Scientist: The target is a xylanase inhibitor N-terminal domain-containing protein from the BOP clade of grasses, and the binder is a nanobody, numbered sequentially.

Target: MESKLQIISAFLLLFCLCRRGEALCSLSDLVVTQTTVPGQIADEPFYHVTVENRCICTQTDVKLSCAGFDSPMHVDPSIIRRDGDLCTLNDGGPVTNDRTVSFYYAGKTRVSFAPVSSTISCS

Starting nanobody: QVQLQESGGGSVQAGGSLKLSCAASGRTISTYIIGWFRQAPGQDREFVATIDYSGRTYYADSVKGRFTISRDNAKNTGYLQMNSLKPEDTAVYYCAAFYEGEVDPGEELFYWGQGTQVTVSS

Co-folded model of the target and the binder:
């Protein structure tokens, strides 16, 4: 009885550790980099934004905070699309390990793009 | 590797016209945004116009109604038609190509041309 419970407990702990391995890949593995492109658009800074997934697992349905994002230059909505103060990256599609999504915008102030949510898939 | 080469610059009297070309070589840039920037002596490089892969355009306020950006993807070339030129348009004009979307490892995202001089006399 007791040794069977210890064996079952060991399997449950191993299962939990495997799920923890998936949880160790997290939203913070989405790295946003924003730089100023040389030149200005109508006296407004021109920015380059990249979102890189540094996790071995794929991240999908990536949402970024993007309050104030209102670019006079068109930005393809399949790449980044605003809904209120949240933006959907890559039309909700996957960003796989070591892949990057790139876009450009202009604005009077730098928008603080930051990851808010994603769905992590380690399969 | 992409190389961008501008041509069509020169000297013109105020009110005149010039057409700049930006020929790309090395790879097709049909999926890139094409941009024109300019830099006058002692000034920062300034945005002029962009055209995206679907043909959507955006212009600096200082050139709206006078300049027209276009592209011919079959020739791998962008253009800037400059009409009603003013002395204030005098600058070195740079073509740029830059990419939006998912990026392959090692892909260059932004290319500049060498520049072509435009001089507008009063």
């Amino acid at each position: 009885m007791e040794s069977k419970l210890q064996i079952i407990s060991a399997f449950l702990l191993l299962f939990c550790l495997c799920r923890r391995g998936e949880a160790l890949c997290s939203l913070s593995d989405l790295v946003v980099t924003q730089t100023t492109v040389p030149g200005q658009i109508a006296d407004e800074p021109f920015y380059h934004v990249t979102v890189e997934n540094r996790c071995i697992c794929t991240q999908t349905d990536v949402k970024l905070s993007c309050a104030g994002f209102d670019s006079p230059m068109h930005v393809d909505p399949s790449i980044i699309r605003r809904d209120g103060d949240l933006c959907t990256l890559n039309d909700g599609g996957p960003v796989t390990n070591d892949r990057t999504v790139s876009f450009y915008y202009a604005g009077k102030t730098r928008v603080s793009f930051a990851p808010v949510s994603s769905t992590i898939s380690c399969s | 590797q992409v190389q961008l080469q501008e041509s069509g610059g020169g000297s013109v009297q105020a009110g005149g016209s010039l057409k700049l070309s930006c020929a790309a070589s090395g790879r097709t840039i049909s999926t890139y945004i094409i941009g024109w920037f300019r830099q006058a002596p002692g000034q920062d490089r300034e945005f002029v116009a962009t055209i995206d892969y679907s043909g959507r355009t955006y212009y600096a306020d200082s050139v709206k109604g006078r300049f027209t950006i276009s592209r011919d993807n079959a020739k791998n070339t962008g253009y800037l038609q400059m009409n009603s030129l003013k002395p204030e348009d005098t600058a070195v004009y740079y073509c740029a190509a830059f990419y939006e979307g998912e990026v392959d490892p090692g892909e260059e995202l932004f290319y500049w041309g060498q520049g072509t001089q435009v001089t507008v006399s009063s």

How does it sit?

Colleague: Every structure and binding effect here is computed, not measured. CDR3 runs along the target's Thr100 to Tyr104 strand, pairing backbone to backbone. CDR2 meets the target's Pro72 to Asp76 loop, and framework residues cover its Pro38 to Ile41 loop and Phe46. This design is our template until a candidate improves on it.

Scientist: What do D52N and F98W do together?

Colleague: The predicted effect is neutral, so the template stays. In CDR2, Asp52 only grazes the target's His74, and asparagine finds no steady partner. In CDR3, tryptophan lies against the target's Phe46 and Tyr104 as phenylalanine does, so the larger ring apparently adds little.

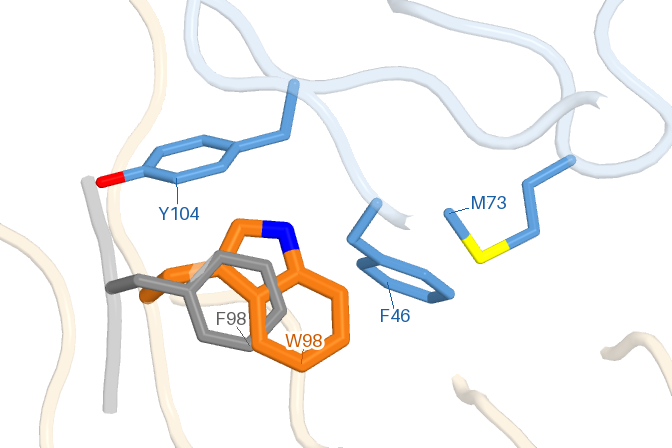
F98W beside target Phe46, Met73 and Tyr104, with the old side chain gray, the new one orange and target residues blue. The close-ups each come from a single predicted structure, whose polar contacts are dashed; some don't hold up in repeat predictions, and the text doesn't count them.

Scientist: And E100D with P105V, both in CDR3?

Colleague: The predicted effect is strongly negative. Glu100 rests against the target's Ile79, Phe103 and Tyr104. Here the pose shifts, and the shorter aspartate lands near the target's Asp76, a like charge. Valine loses proline's faint touch on target Arg99, and framework backbone bonds to target Gln40 disappear. Either mutation could be responsible.

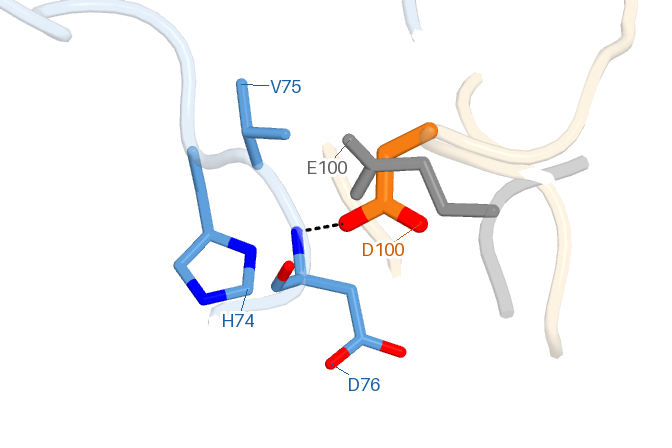
E100D near target His74, Val75 and Asp76, with the old binder laid onto the new pose.

Scientist: What about G101V plus L109H?

Colleague: A large negative predicted effect, with no reliable placement of the binder. In the template, Gly101 pairs with the backbone of target Ser102, while Leu109 leans on target His48 and bonds to Tyr104. Valine might crowd the pairing, or histidine might fit poorly.

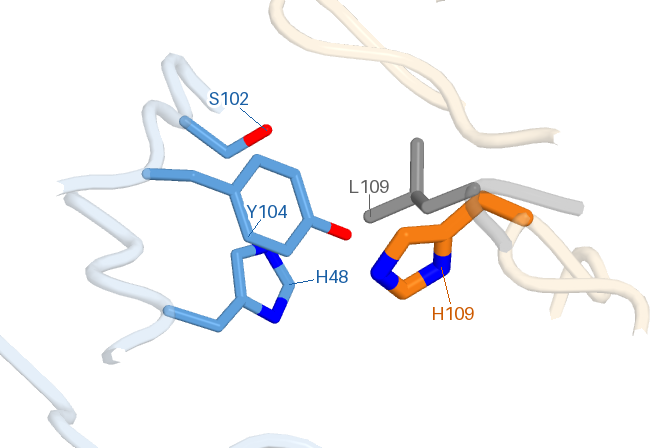
L109H with target His48, Ser102 and Tyr104.

Scientist: Suppose E100D comes with E102A.

Colleague: That comes out negative in the prediction. Aspartate keeps the target's Ile79 and Phe103 but loses Tyr104. Alanine gives up Glu102's glancing contacts with target Asn90 and Pro94. The two losses can't be weighed separately.

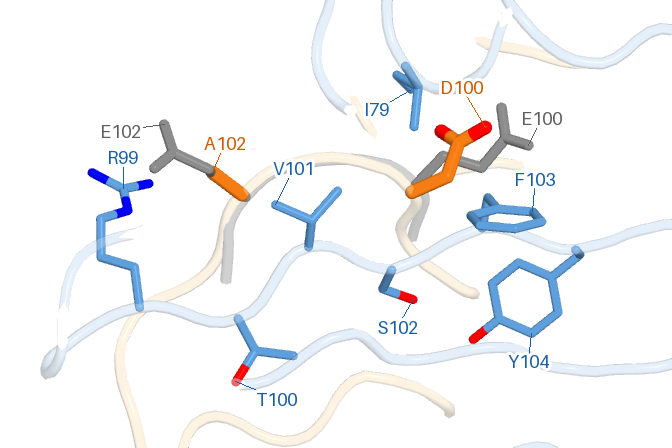
E100D and E102A along target Arg99 to Tyr104, with Ile79.

Scientist: How does G101F fare alone?

Colleague: Its predicted effect is strongly negative, and no trustworthy pose emerges. Glycine lets the binder's backbone approach target Ser102 closely, and there is probably no room for a ring.

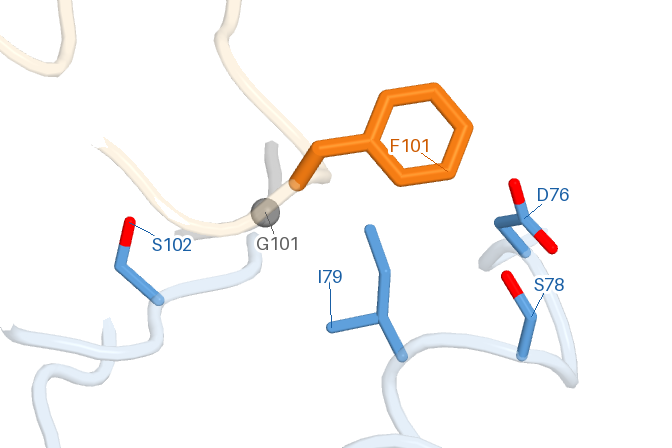
G101F with target Asp76, Ser78, Ile79 and Ser102.

Scientist: What happens with E100D and L109V?

Colleague: The predicted effect is positive, and this candidate becomes the template. Asp100 touches target Phe103 and hydrogen-bonds to the backbone of Tyr104. Val109 only brushes target His48 and Tyr104, while framework Phe47 gains target Phe46. A smaller residue at 109 may let the binder settle differently, though this pair alone can't assign credit.

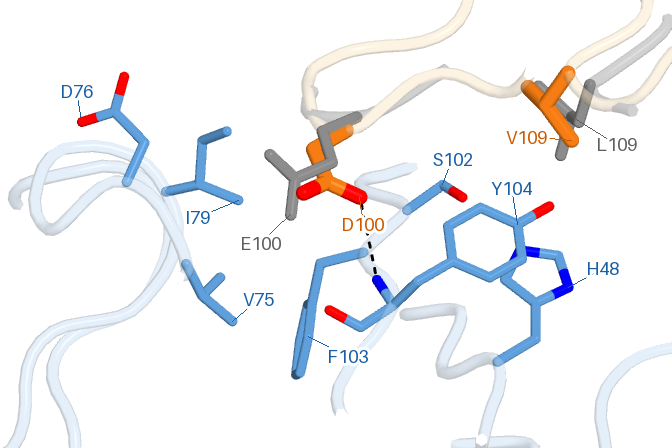
E100D and L109V with target His48, Ile79, Phe103 and Tyr104.

Scientist: Does V103T in CDR3 change anything?

Colleague: Its predicted effect is neutral, so it isn't kept. Threonine preserves valine's backbone bond with target Thr100 and adds a hydrogen bond to that residue. The new bond may merely replace one with water.

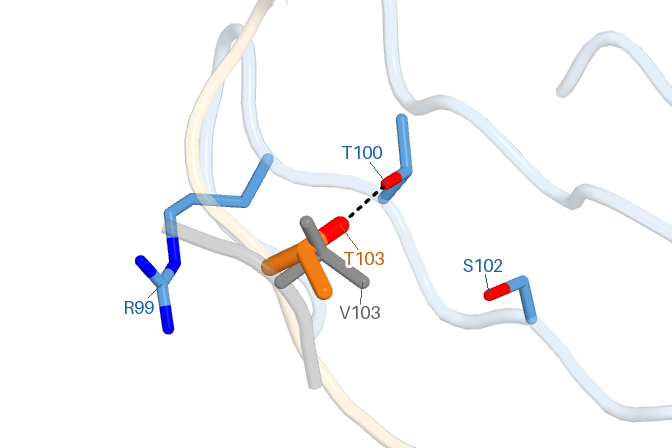
V103T beside target Arg99, Thr100 and Ser102.

Scientist: And G101S?

Colleague: The predicted effect is large and negative. The backbone bond to target Ser102 survives, but the binder's Asp100 now contacts target Asp76, and CDR2's Tyr53 loses its hydrogen bond there. Even a small side chain seems to disturb this close fit.

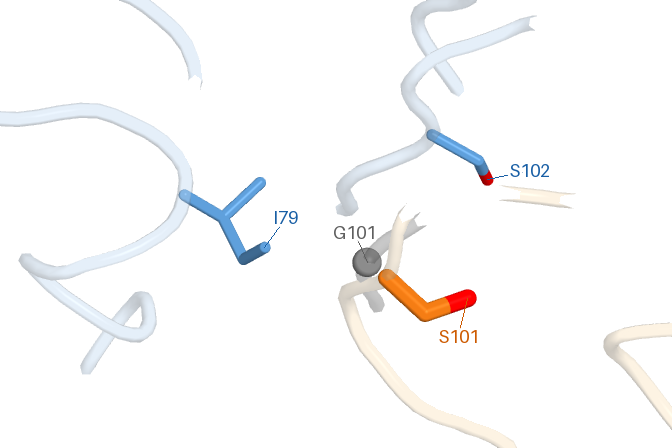
G101S with target Ile79 and Ser102.

Scientist: What of Y99F with D104P?

Colleague: Together they have a negative predicted effect. Either ring at binder position 99 just skims target Ser102 and Tyr104. Proline removes Asp104's salt bridge with target Arg99, a plausible cost, although the missing tyrosine hydroxyl could also matter.

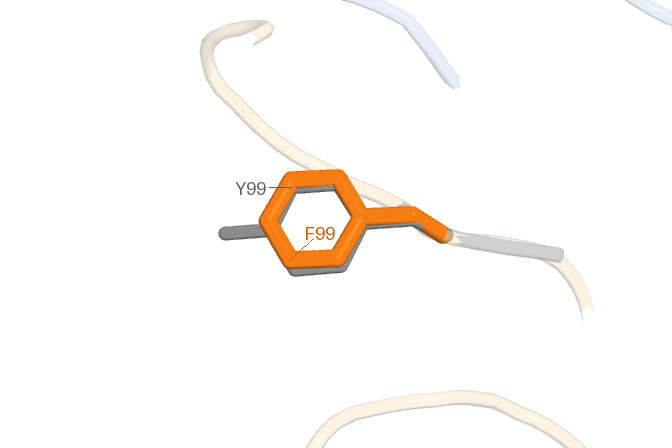
Y99F, with no target residue close enough to draw.

Scientist: What if D100E restores the glutamate?

Colleague: The prediction is essentially unchanged, and Asp100 stays. Glutamate trades the bond to target Tyr104's backbone for one to Asp76's, and lies against Ile79, Phe103 and Tyr104. Since either acid serves alongside Val109, the earlier gain probably comes from L109V.

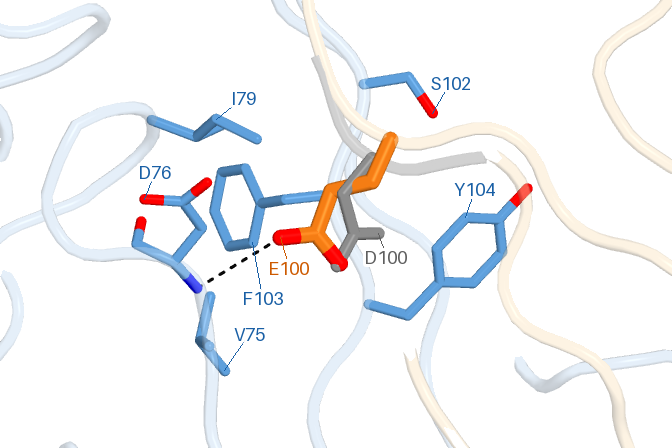
D100E with target Asp76, Ile79, Phe103 and Tyr104.

Scientist: How about D100I and P105H?

Colleague: For that pair the predicted effect is strongly negative. Isoleucine contacts target Ile79, Phe103 and Tyr104, but its side chain cannot hydrogen-bond. Histidine keeps proline's contact with target Asp98 and adds a backbone bond, yet may loosen the loop. Neither mutation is isolated.

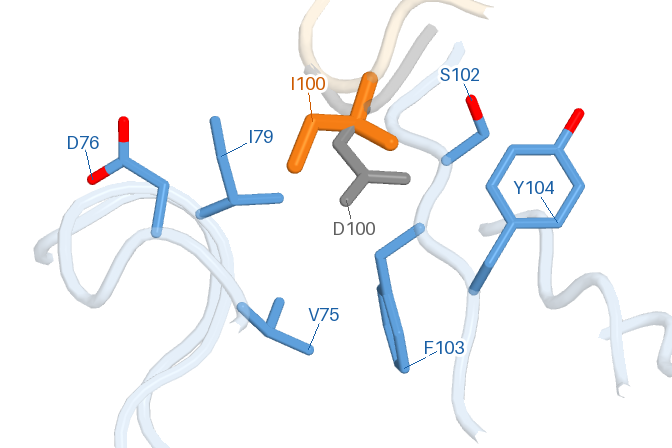
D100I with target Ile79, Phe103 and Tyr104.

Scientist: What does Y99P do?

Colleague: It has a negative predicted effect. Proline, like tyrosine, hardly meets the target, but neighbouring Asp100 loses its contact with target Phe103 and its bond to Tyr104's backbone. That suggests an indirect cost through loop shape.

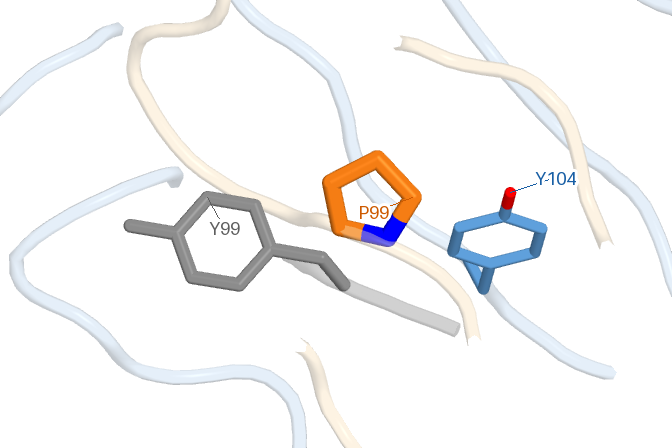
Y99P near target Tyr104.

Scientist: And Y99T?

Colleague: The predicted effect is negative here too. Threonine makes similarly faint contact, Asp100 loses the same interactions, and framework Phe47 leaves target Phe46. Tyrosine may be bracing CDR3.

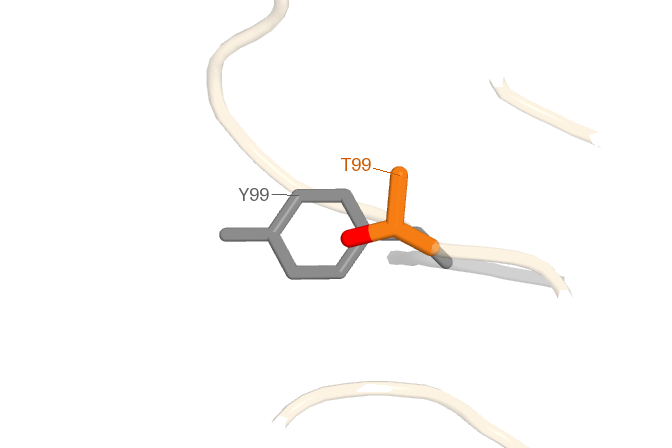
Y99T, with no target residue near enough to be shown.

Scientist: What comes of E102P?

Colleague: A positive predicted effect, making this the new template. By this stage Glu102 has a hydrogen bond to target Asn90 and a salt bridge with Arg99, and proline gives up both for light contacts. Elsewhere, the binder's Thr50 gains target Phe46, Asp100 gains Ile79, and Trp112 gains Val37. Proline may hold the loop in a shape that suits the strand, outweighing the lost bonds.

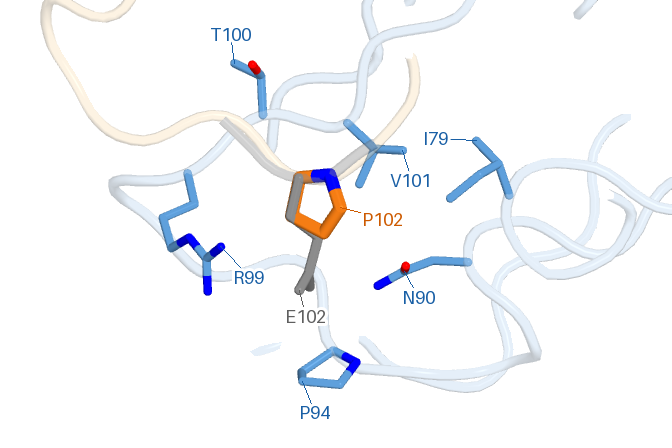
E102P with target Ile79, Asn90 and Arg99 to Val101.

Scientist: What about T50M together with D100Y?

Colleague: The predicted effect is heavily negative. In CDR2, methionine keeps target Phe46 but exchanges Met73 for Ile41. Tyrosine retains the bond to target Tyr104's backbone and exchanges Ile79 for Val75. Framework Arg45 loses its backbone bond with target Gly39, so added bulk at either site may displace the binder.

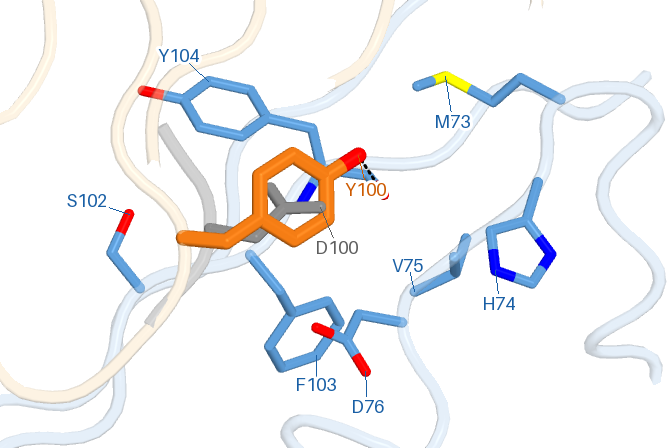
D100Y with target Val75, Phe103 and Tyr104.

Scientist: And V103I?

Colleague: Its predicted effect is negative. Isoleucine keeps the backbone bond with target Thr100 and adds side-chain contact, but the binder's Asp44 loses target Ile41 and Phe98 loses Met73. The extra carbon may nudge the binder off those contacts.

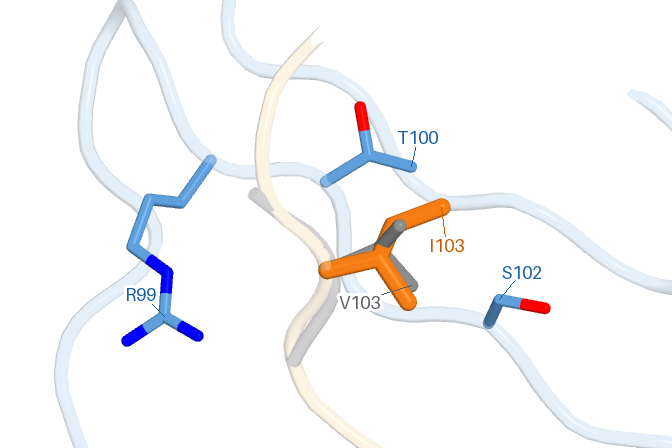
V103I next to target Arg99, Thr100 and Ser102.

Scientist: Which design comes out best overall?

Colleague: The one carrying E100D, E102P and L109V. Its predicted effect relative to the start is strongly positive, and its modelled interface is confident.

Final nanobody: QVQLQESGGGSVQAGGSLKLSCAASGRTISTYIIGWFRQAPGQDREFVATIDYSGRTYYADSVKGRFTISRDNAKNTGYLQMNSLKPEDTAVYYCAAFYDGPVDPGEEVFYWGQGTQVTVSS

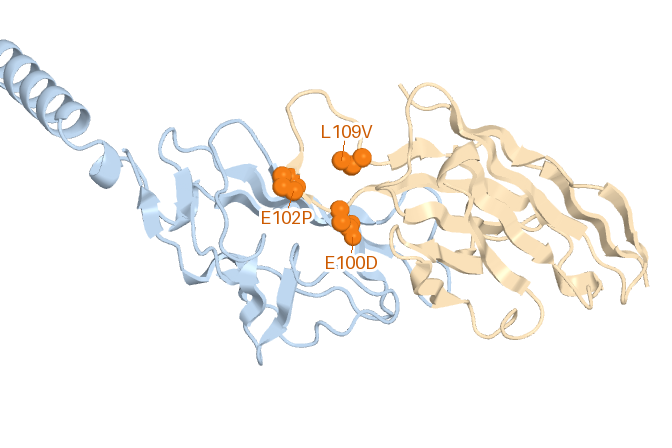
The whole final complex, with the target pale blue, the binder pale orange and side chains that differ from the start as orange spheres.

Scientist: So what does this target want from a binder?

Colleague: The predictions favor a CDR3 that pairs closely with the target's Thr100 to Tyr104 strand. On the binder, that means glycine at 101, proline at 102, and valine or similarly sized threonine at 103. Either acid suits 100, valine is preferred to leucine at 109, and tyrosine seems to support the loop at 99. Asp104 and Pro105, facing target Arg99 and Asp98, look worth keeping, though they change only in paired mutations.

Around that core, the binder's Phe37, Phe47, Phe98 and Phe110 cover the target's hydrophobic Val37, Phe46, Met73 and Tyr104, while Tyr53 bonds to target Asp76. The predictions argue against any side chain at 101, extra bulk at 103, and proline or threonine at 99. An added contact counts for little if the surrounding fit suffers.